Researcher: The target is a DUF1987 domain-containing protein from Betaproteobacteria.

Target sequence: MNELNIIATNSTPMIRTDSTSGTLQLAGDSYPEHAFEFFAPLMAWVKQHLAQGDAPLRLELALLYLNTSSVRILMDILDQAEEAFQAGRDVSLTWRYDSDNERVAELAEEFREDCTFPFTIEACETR

Starting nanobody, numbered sequentially along the chain: QVQLQESGGGLVQAGGSLRLSCAASGRTSRIKTIGWFRQAPGKEREFVAAINWSGGSTKYVDSVKGRFTISRDNSKNTVYLEMNSLKPEDTAVYYCGALVLEIFSPYSPEEYAYWGQGTQVTVSS

Structure prediction before any mutation:
């Protein structure tokens, strides 16, 4: 299984995967100019992980700003996670946000509305 | 995901009327707002009107207020733009877009996640 270890930039998130634990981490801002090209390796990882084995899928998000194309990508990932959960896969998501930035919690709540798997939105103290 | 298809465009004389339709399919439960935008040759895509999917609230650009009416048919996943008293400056390709987050602005085309292919409206003098 090819793992991802993508370093964040000002406009693209950090991406880290571990297929053994089923962990997918995304953190930072996301407004890539070419979102499909940037996220293609992540989309492939998610598809392969859910198609093989029975390891859980654990999404660990600390995303901040998402442009529209990044929103579409995340929604597609969550659709796949929801489908797998409905088929019996162990799926969970934790979205951590800075307690000083309530807009991130509002964003996360909108994504949660379409999911039935465990989806935790957790405030973290700054400093 | 979400697919949008516009229809109802055409050629009409100034002072005439057209009714545009935007049919939504796929994961329509994700739609928070449908917006109509228009683009004339050599210009940027500009906001025309929007309707909130659940509450039905509407917004219009000032230049179309009183002439255009946006509405939706809940049973058909379809949004309409009734265009009356059409003027030559209304000539453009009209696009419908879907906003999938409530916190995004209905006025900004860059915040719409899905778009239709567009329908041409031509208003002749």
């Amino acid at each position: 299984m090819n793992e991802l270890n993508i370093i964040a930039t000002n406009s693209t998130p950090m991406i880290r995967t571990d297929s053994t634990s089923g962990t997918l981490q995304l953190a930072g801002d996301s407004y890539p100019e070419h979102a499909f090209e940037f996220f293609a390796p992540l989309m492939a990882w998610v598809k392969q992980h859910l198609a093989q084995g029975d390891a859980p899928l654990r999404l660990e998000l600390a995303l901040l700003y998402l442009n529209t194309s990044s929103v579409r990508i995340l929604m597609d990932i969550l659709d796949q996670a929801e489908e797998a959960f409905q088929a019996g896969r162990d799926v969970s998501l934790t979205w951590r946000y800075d307690s000083d930035n309530e807009r991130v919690a509002e964003l996360a709540e909108e994504f949660r509305e379409d999911c039935t798997f465990p989806f935790t939105i957790e405030a973290c103290e700054t400093r | 995901q979400v697919q949008l298809q516009e229809s109802g465009g055409g050629l009409v004389q100034a002072g005439g009327s057209l009714r545009l339709s935007c049919a939504a399919s796929g994961r329509t439960s994700r739609i928070k707002t449908i917006g109509w935008f228009r683009q004339a040759p050599g210009k940027e895509r500009e906001f025309v009107a929007a309707i909130n999917w659940s509450g039905g609230s509407t917004k219009y650009v000032d230049s179309v207020k009183g002439r255009f009416t946006i509405s939706r048919d809940n049973s058909k996943n379809t949004v309409y733009l009734e265009m009356n008293s059409l003027k030559p400056e209304d000539t453009a390709v009209y696009y419908c877009g879907a906003l999938v987050l409530e916190i995004f602005s209905p006025y900004s085309p860059e915040e719409y996640a899905y778009w239709g292919q567009g329908t041409q409206v031509t208003v002749s003098s």

Modeller: All structures and outcomes here are computed predictions, and none is an experimental measurement.

Researcher: What do R30H, G55S and S108R do to the nanobody?

Modeller: Predicted binding is about the same, so the starting design stays as the reference. R30, in CDR1, lies against target M75 and forms salt bridges with target D79 and D114. Histidine gives up the bridges but keeps the M75 contact and hydrogen-bonds to D79, which may be enough. Positions 55 and 108 make no lasting contact with either side chain.

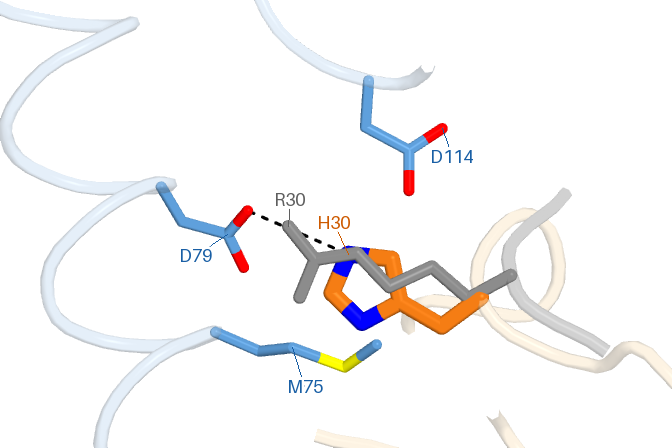
R30H is shown with target M75, D79 and D114, with the old side chain gray, the new one orange and target residues blue. In every panel, a dashed line is a polar contact in that particular model; the text follows the consensus of the predictions, so the two can differ.

Researcher: What about I103K, A113T and Y114F in CDR3?

Modeller: The calculation finds little difference, and the reference stands. Position 103 trades hydrophobic contact with target L107 for a salt bridge to target E106, keeping its backbone hydrogen bond to target E110. T113 loses the backbone bond to target R72, F114 adds contact with target M75, and binder E102 stops packing against target E110. Gains and losses may cancel.

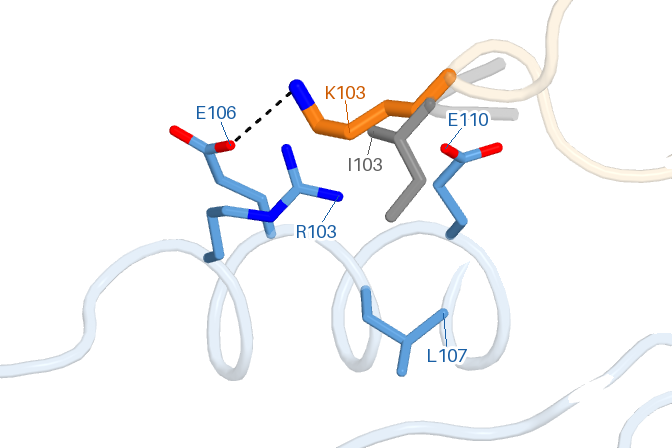
I103K is shown with target R103, E106, L107 and E110.

Researcher: And R27N with L101W and I103V?

Modeller: That variant is predicted to bind far worse, with no reliable placement on the target. In the reference, R27 pairs with target D79, L101 nestles among target V71, L107, E110 and F111, and I103 touches target L107. Lost charge, added bulk or shorter reach could each contribute.

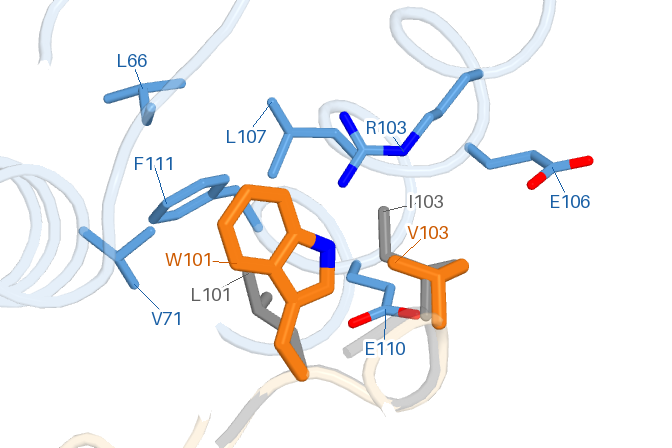
L101W and I103V are shown with target residues including V71, L107, E110 and F111.

Researcher: How does R30N fare alone?

Modeller: It is disfavored by the calculation, and its binding position is uncertain. Asparagine cannot form arginine's salt bridges with target D79 and D114. Since the uncharged or weakly charged histidine is tolerated in its variant, I infer that asparagine also offers too little surface to target M75.

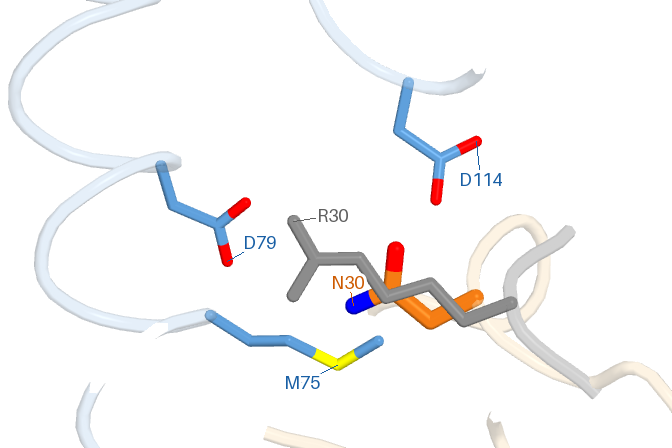
R30N is shown with target M75, D79 and D114.

Researcher: What happens with E110D in the nanobody's CDR3?

Modeller: It is predicted to bind better and becomes the reference. The backbone hydrogen bond from this position to target T68 fades to a marginal contact, while binder R30 gains a hydrogen bond to the backbone of target M75. The shorter acid may let the nanobody settle differently, but the local contacts don't explain the gain.

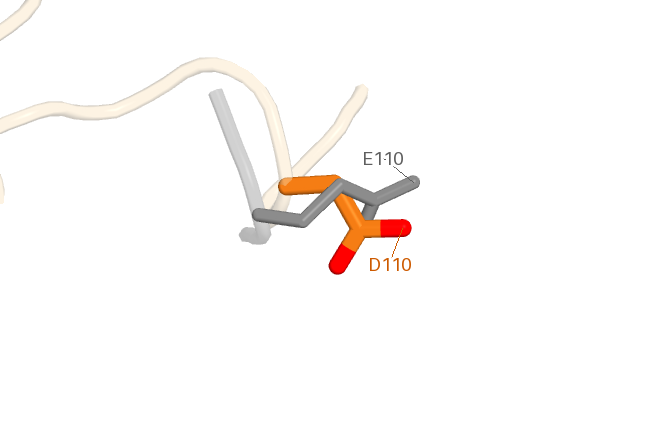
E110D is shown, with no target residue near enough to draw.

Researcher: From there, what do D110Y, E111A and A113N do?

Modeller: They are expected to hurt badly, and no dependable complex emerges. Binder D110 and E111 only graze target T68, whereas A113 sits against target R72 and hydrogen-bonds to it through the backbone. Larger side chains at 110 and 113 might crowd this edge, though the edits can't be separated.

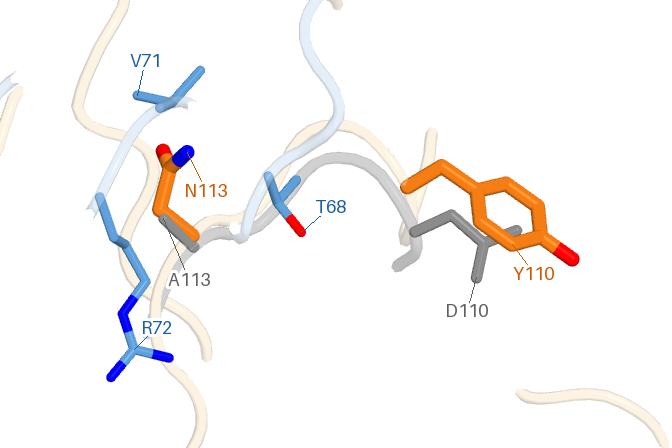
A113N and D110Y are shown with target T68, V71 and R72.

Researcher: What about R30N now that D110 is in place?

Modeller: It underperforms heavily in silico, leaving the docking unresolved. Here R30 packs along target M75, hydrogen-bonds to its backbone and pairs with target D79. A short, neutral amide probably cannot span these partners.

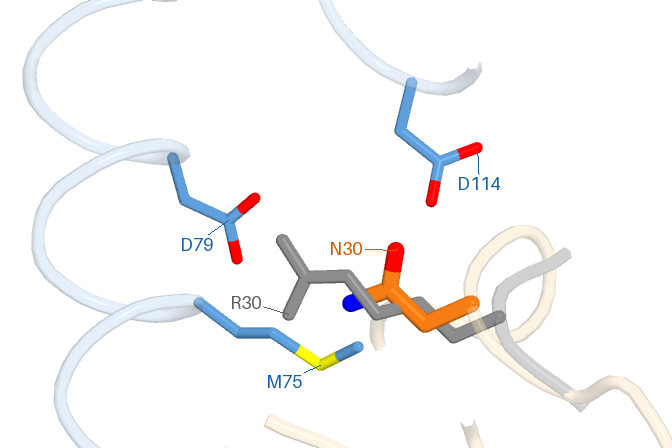
R30N is shown with target M75, D79 and D114.

Researcher: And F104M, D110N and A113V?

Modeller: This combination is predicted to destabilize the complex greatly, and its geometry can't be trusted. Binder F104 loses the ring that rests on target V71, position 110 loses its charge, and a branched side chain replaces alanine beside target R72. Any of these could be responsible.

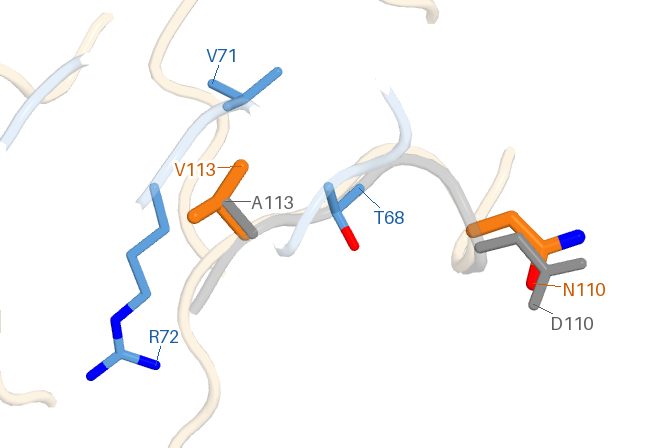
A113V and D110N are shown with target T68, V71 and R72.

Researcher: What does reversing a CDR3 charge with E102R do?

Modeller: Predicted binding is essentially unchanged, so the edit isn't kept. Arginine retains the packing and backbone hydrogen bond with target E110 and adds a salt bridge to target E113. The charge suits this acidic patch, but exposed salt bridges often gain little over contact with water, which may apply here.

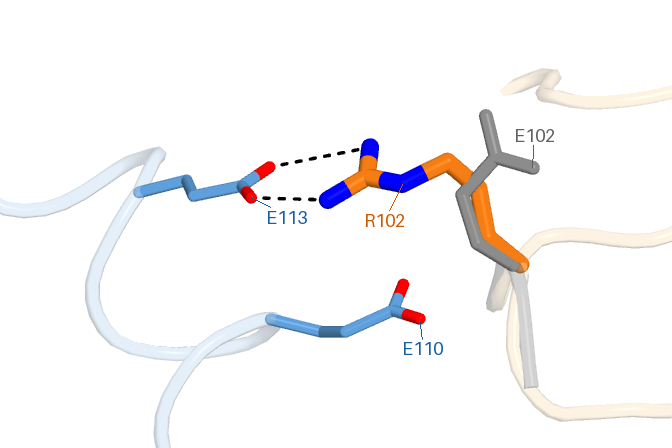
E102R is shown with target E110 and E113.

Researcher: How about L101W by itself?

Modeller: The calculation strongly disfavors it and cannot settle on a binding mode. Leucine fits between target V71 and E110, and tryptophan is probably too large for that space. This edit could by itself account for the loss seen alongside R27N and I103V.

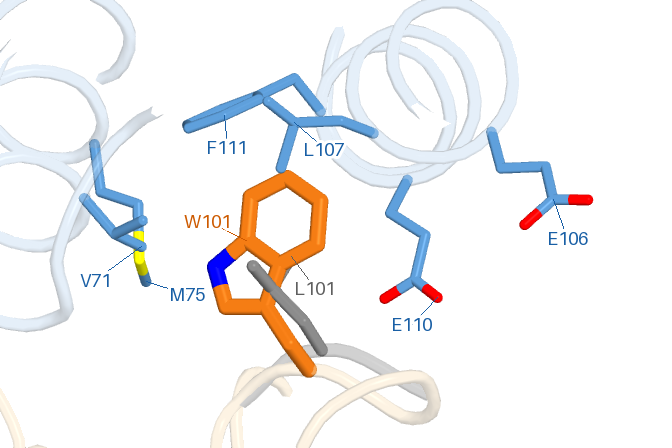
L101W is shown with target residues including V71, L107, E110 and F111.

Researcher: What about E102A, I103L and F104W?

Modeller: Together they are predicted to bind much worse, with no credible arrangement. Binder E102 and I103 both hydrogen-bond to target E110 through their backbones, I103 also lies against target E106 and L107, and F104 covers target V71. Changing size and branching along this stretch may disturb the loop's fit.

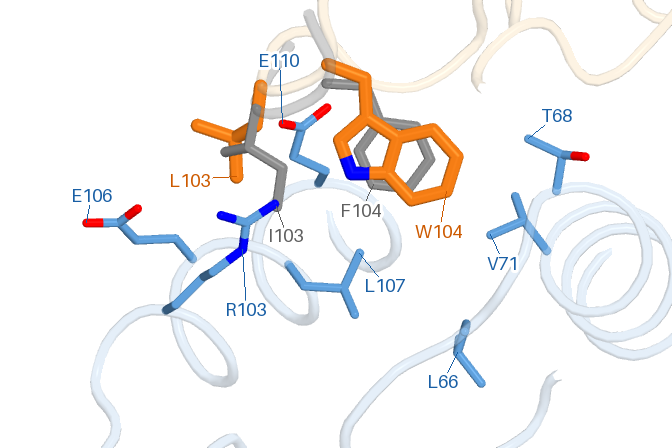
I103L and F104W are shown with target residues including V71, E106, L107 and E110.

Researcher: And Y112W in CDR3?

Modeller: It is expected to hurt. Both rings merely brush target T68, and binder R30 actually gains contact with target D114. The contacts don't account for the loss, which might come from how the larger ring fits within the nanobody.

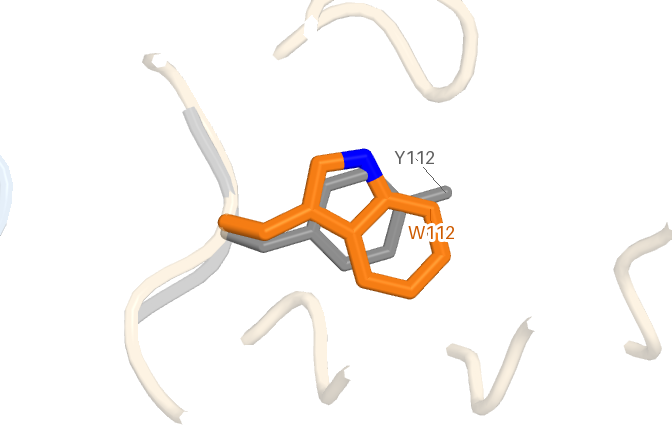
Y112W is shown, with no target residue close enough to appear.

Researcher: What do R27K, T28I and E102R do together?

Modeller: The variant outperforms in silico, and all its edits enter the reference. In CDR1, K27 keeps the salt bridge to target D79 with less packing, and position 28 still has no steady partner. R102 again pairs with target E113, and binder F104 gains contact with target T68. E102R alone makes little difference, so the CDR1 edits probably contribute, by themselves or in combination with it.

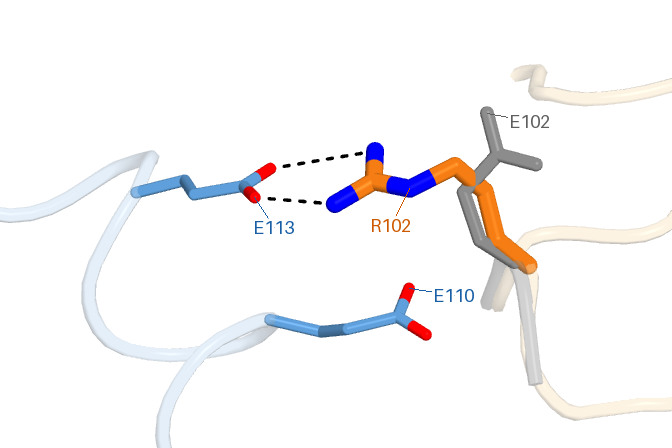
E102R is shown with target E110 and E113.

Researcher: What about Y114R in CDR3?

Modeller: It is predicted to destabilize the complex severely, leaving no trustworthy pose. Tyrosine rests against target R72, as phenylalanine does in the Y114F variant. An aromatic face suits an arginine neighbour, whereas another positive charge probably repels it.

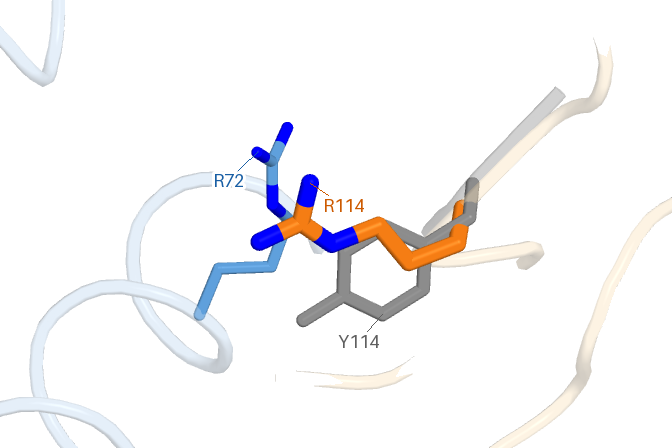
Y114R is shown with target R72.

Researcher: And R30W, V100E and Y114K?

Modeller: They are expected to hurt a great deal, and the nanobody's position becomes uncertain. Tryptophan cannot form R30's salt bridge to target D79, glutamate puts a charge where V100 meets the hydrophobic target M75, and lysine brings a like charge toward target R72. Each is a plausible cause.

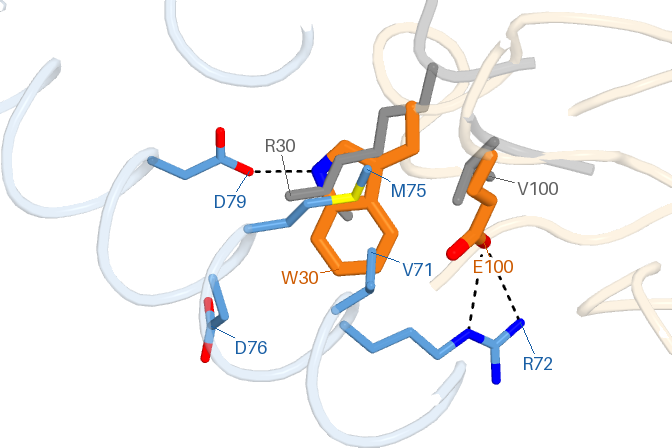
R30W and V100E are shown with target residues including M75, D76 and D79.

Researcher: How do L99K, Y107F and E111N fare in CDR3?

Modeller: They are favored by the calculation and join the reference. Positions 99 and 107 have no persistent target contact before or after, and 111 still only skims target T68. Binder D110 gains a backbone hydrogen bond to T68, while binder K32 loses its salt bridge to target E113. A shift in loop shape or a more positive charge facing an acidic surface might help, but no single edit can be credited.

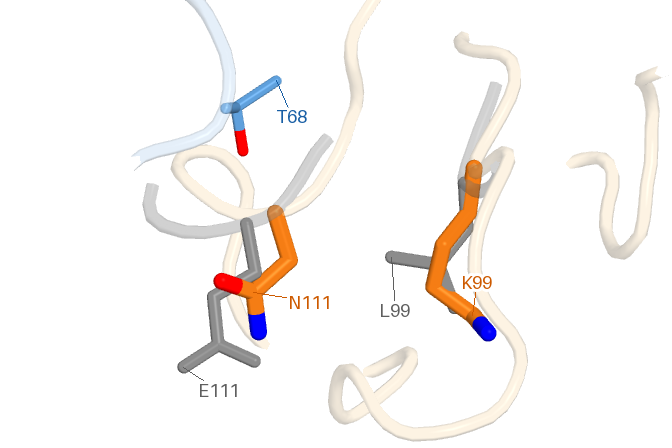
E111N and L99K are shown with target T68.

Researcher: What about R30Y, F104W and D110Q?

Modeller: This variant is predicted to bind far worse. Y30 still touches target M75 but loses the hydrogen bond to its backbone and the salt bridge to target D79. W104 contacts target T68 as well as V71, and Q110 keeps the backbone bond to T68. Binder K32 gains a salt bridge to target D114, and L101 reaches target F111. Those additions evidently don't compensate; I suspect the polar losses at position 30, though that edit isn't isolated.

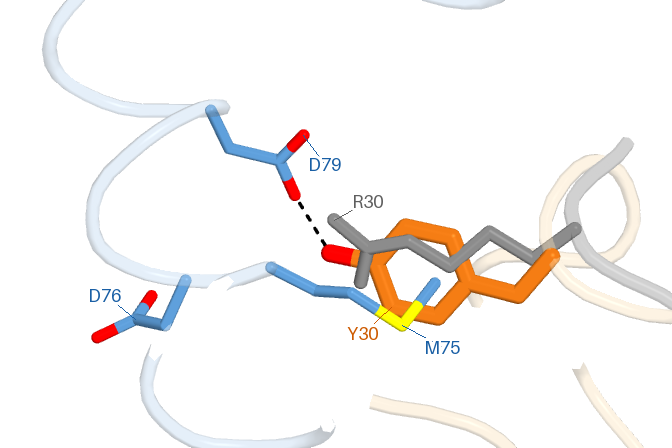
R30Y is shown with target M75, D76 and D79.

Researcher: And K32N, L101F and D110T?

Modeller: They underperform by a wide margin in silico, without a well-defined complex. Binder K32 only grazes target E110 and E113, and D110 bonds to target T68 through its backbone. Phenylalanine crowding leucine's place by target V71 would fit the L101W result, but the other edits may matter too.

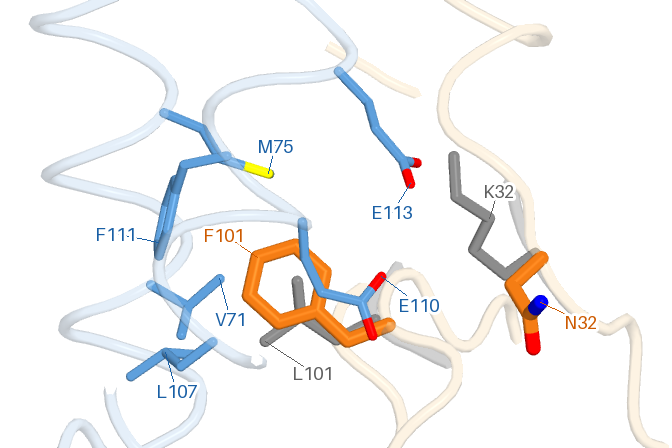
L101F and K32N are shown with target residues including V71, L107, E110 and E113.

Researcher: Which design comes out best overall?

Modeller: The one carrying R27K, T28I, L99K, E102R, Y107F, E110D and E111N. It is predicted to bind far better than the start, with moderate confidence in the modelled interface.

Final sequence: QVQLQESGGGLVQAGGSLRLSCAASGKISRIKTIGWFRQAPGKEREFVAAINWSGGSTKYVDSVKGRFTISRDNSKNTVYLEMNSLKPEDTAVYYCGAKVLRIFSPFSPDNYAYWGQGTQVTVSS

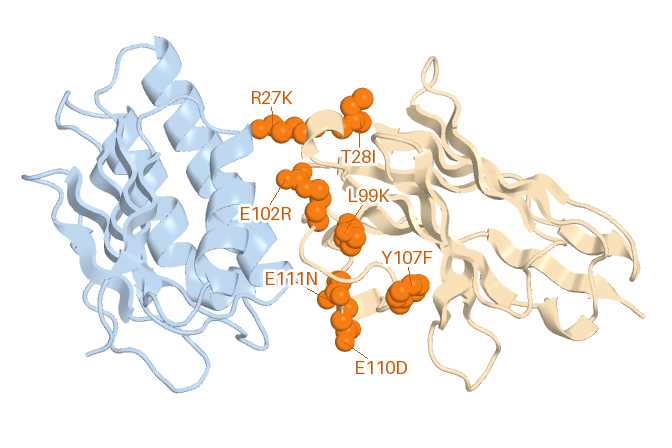
The final complex is shown with the target pale blue, the binder pale orange and the side chains that differ from the start as orange spheres.

Researcher: What does this target want from a binder?

Modeller: The predictions favor compact hydrophobic contacts on its helices, bordered by positive side chains that meet its acids. In CDR1, that means lysine or arginine at 27 for target D79, and arginine at 30 for both M75 and D79. In CDR3, V100 covers target M75, while L101 and F104 meet target V71. The backbones of 102 and 103 bond to target E110, and their side chains tolerate positive charge. Target R72 is well served by a small residue at 113 and an aromatic at 114.

Around that core, the calculation prefers aspartate to glutamate at binder 110, and other gains come from combined edits that largely keep the existing contacts. It argues against asparagine at 30, bulky rings at 101, tryptophan at 112 and positive charge at 114.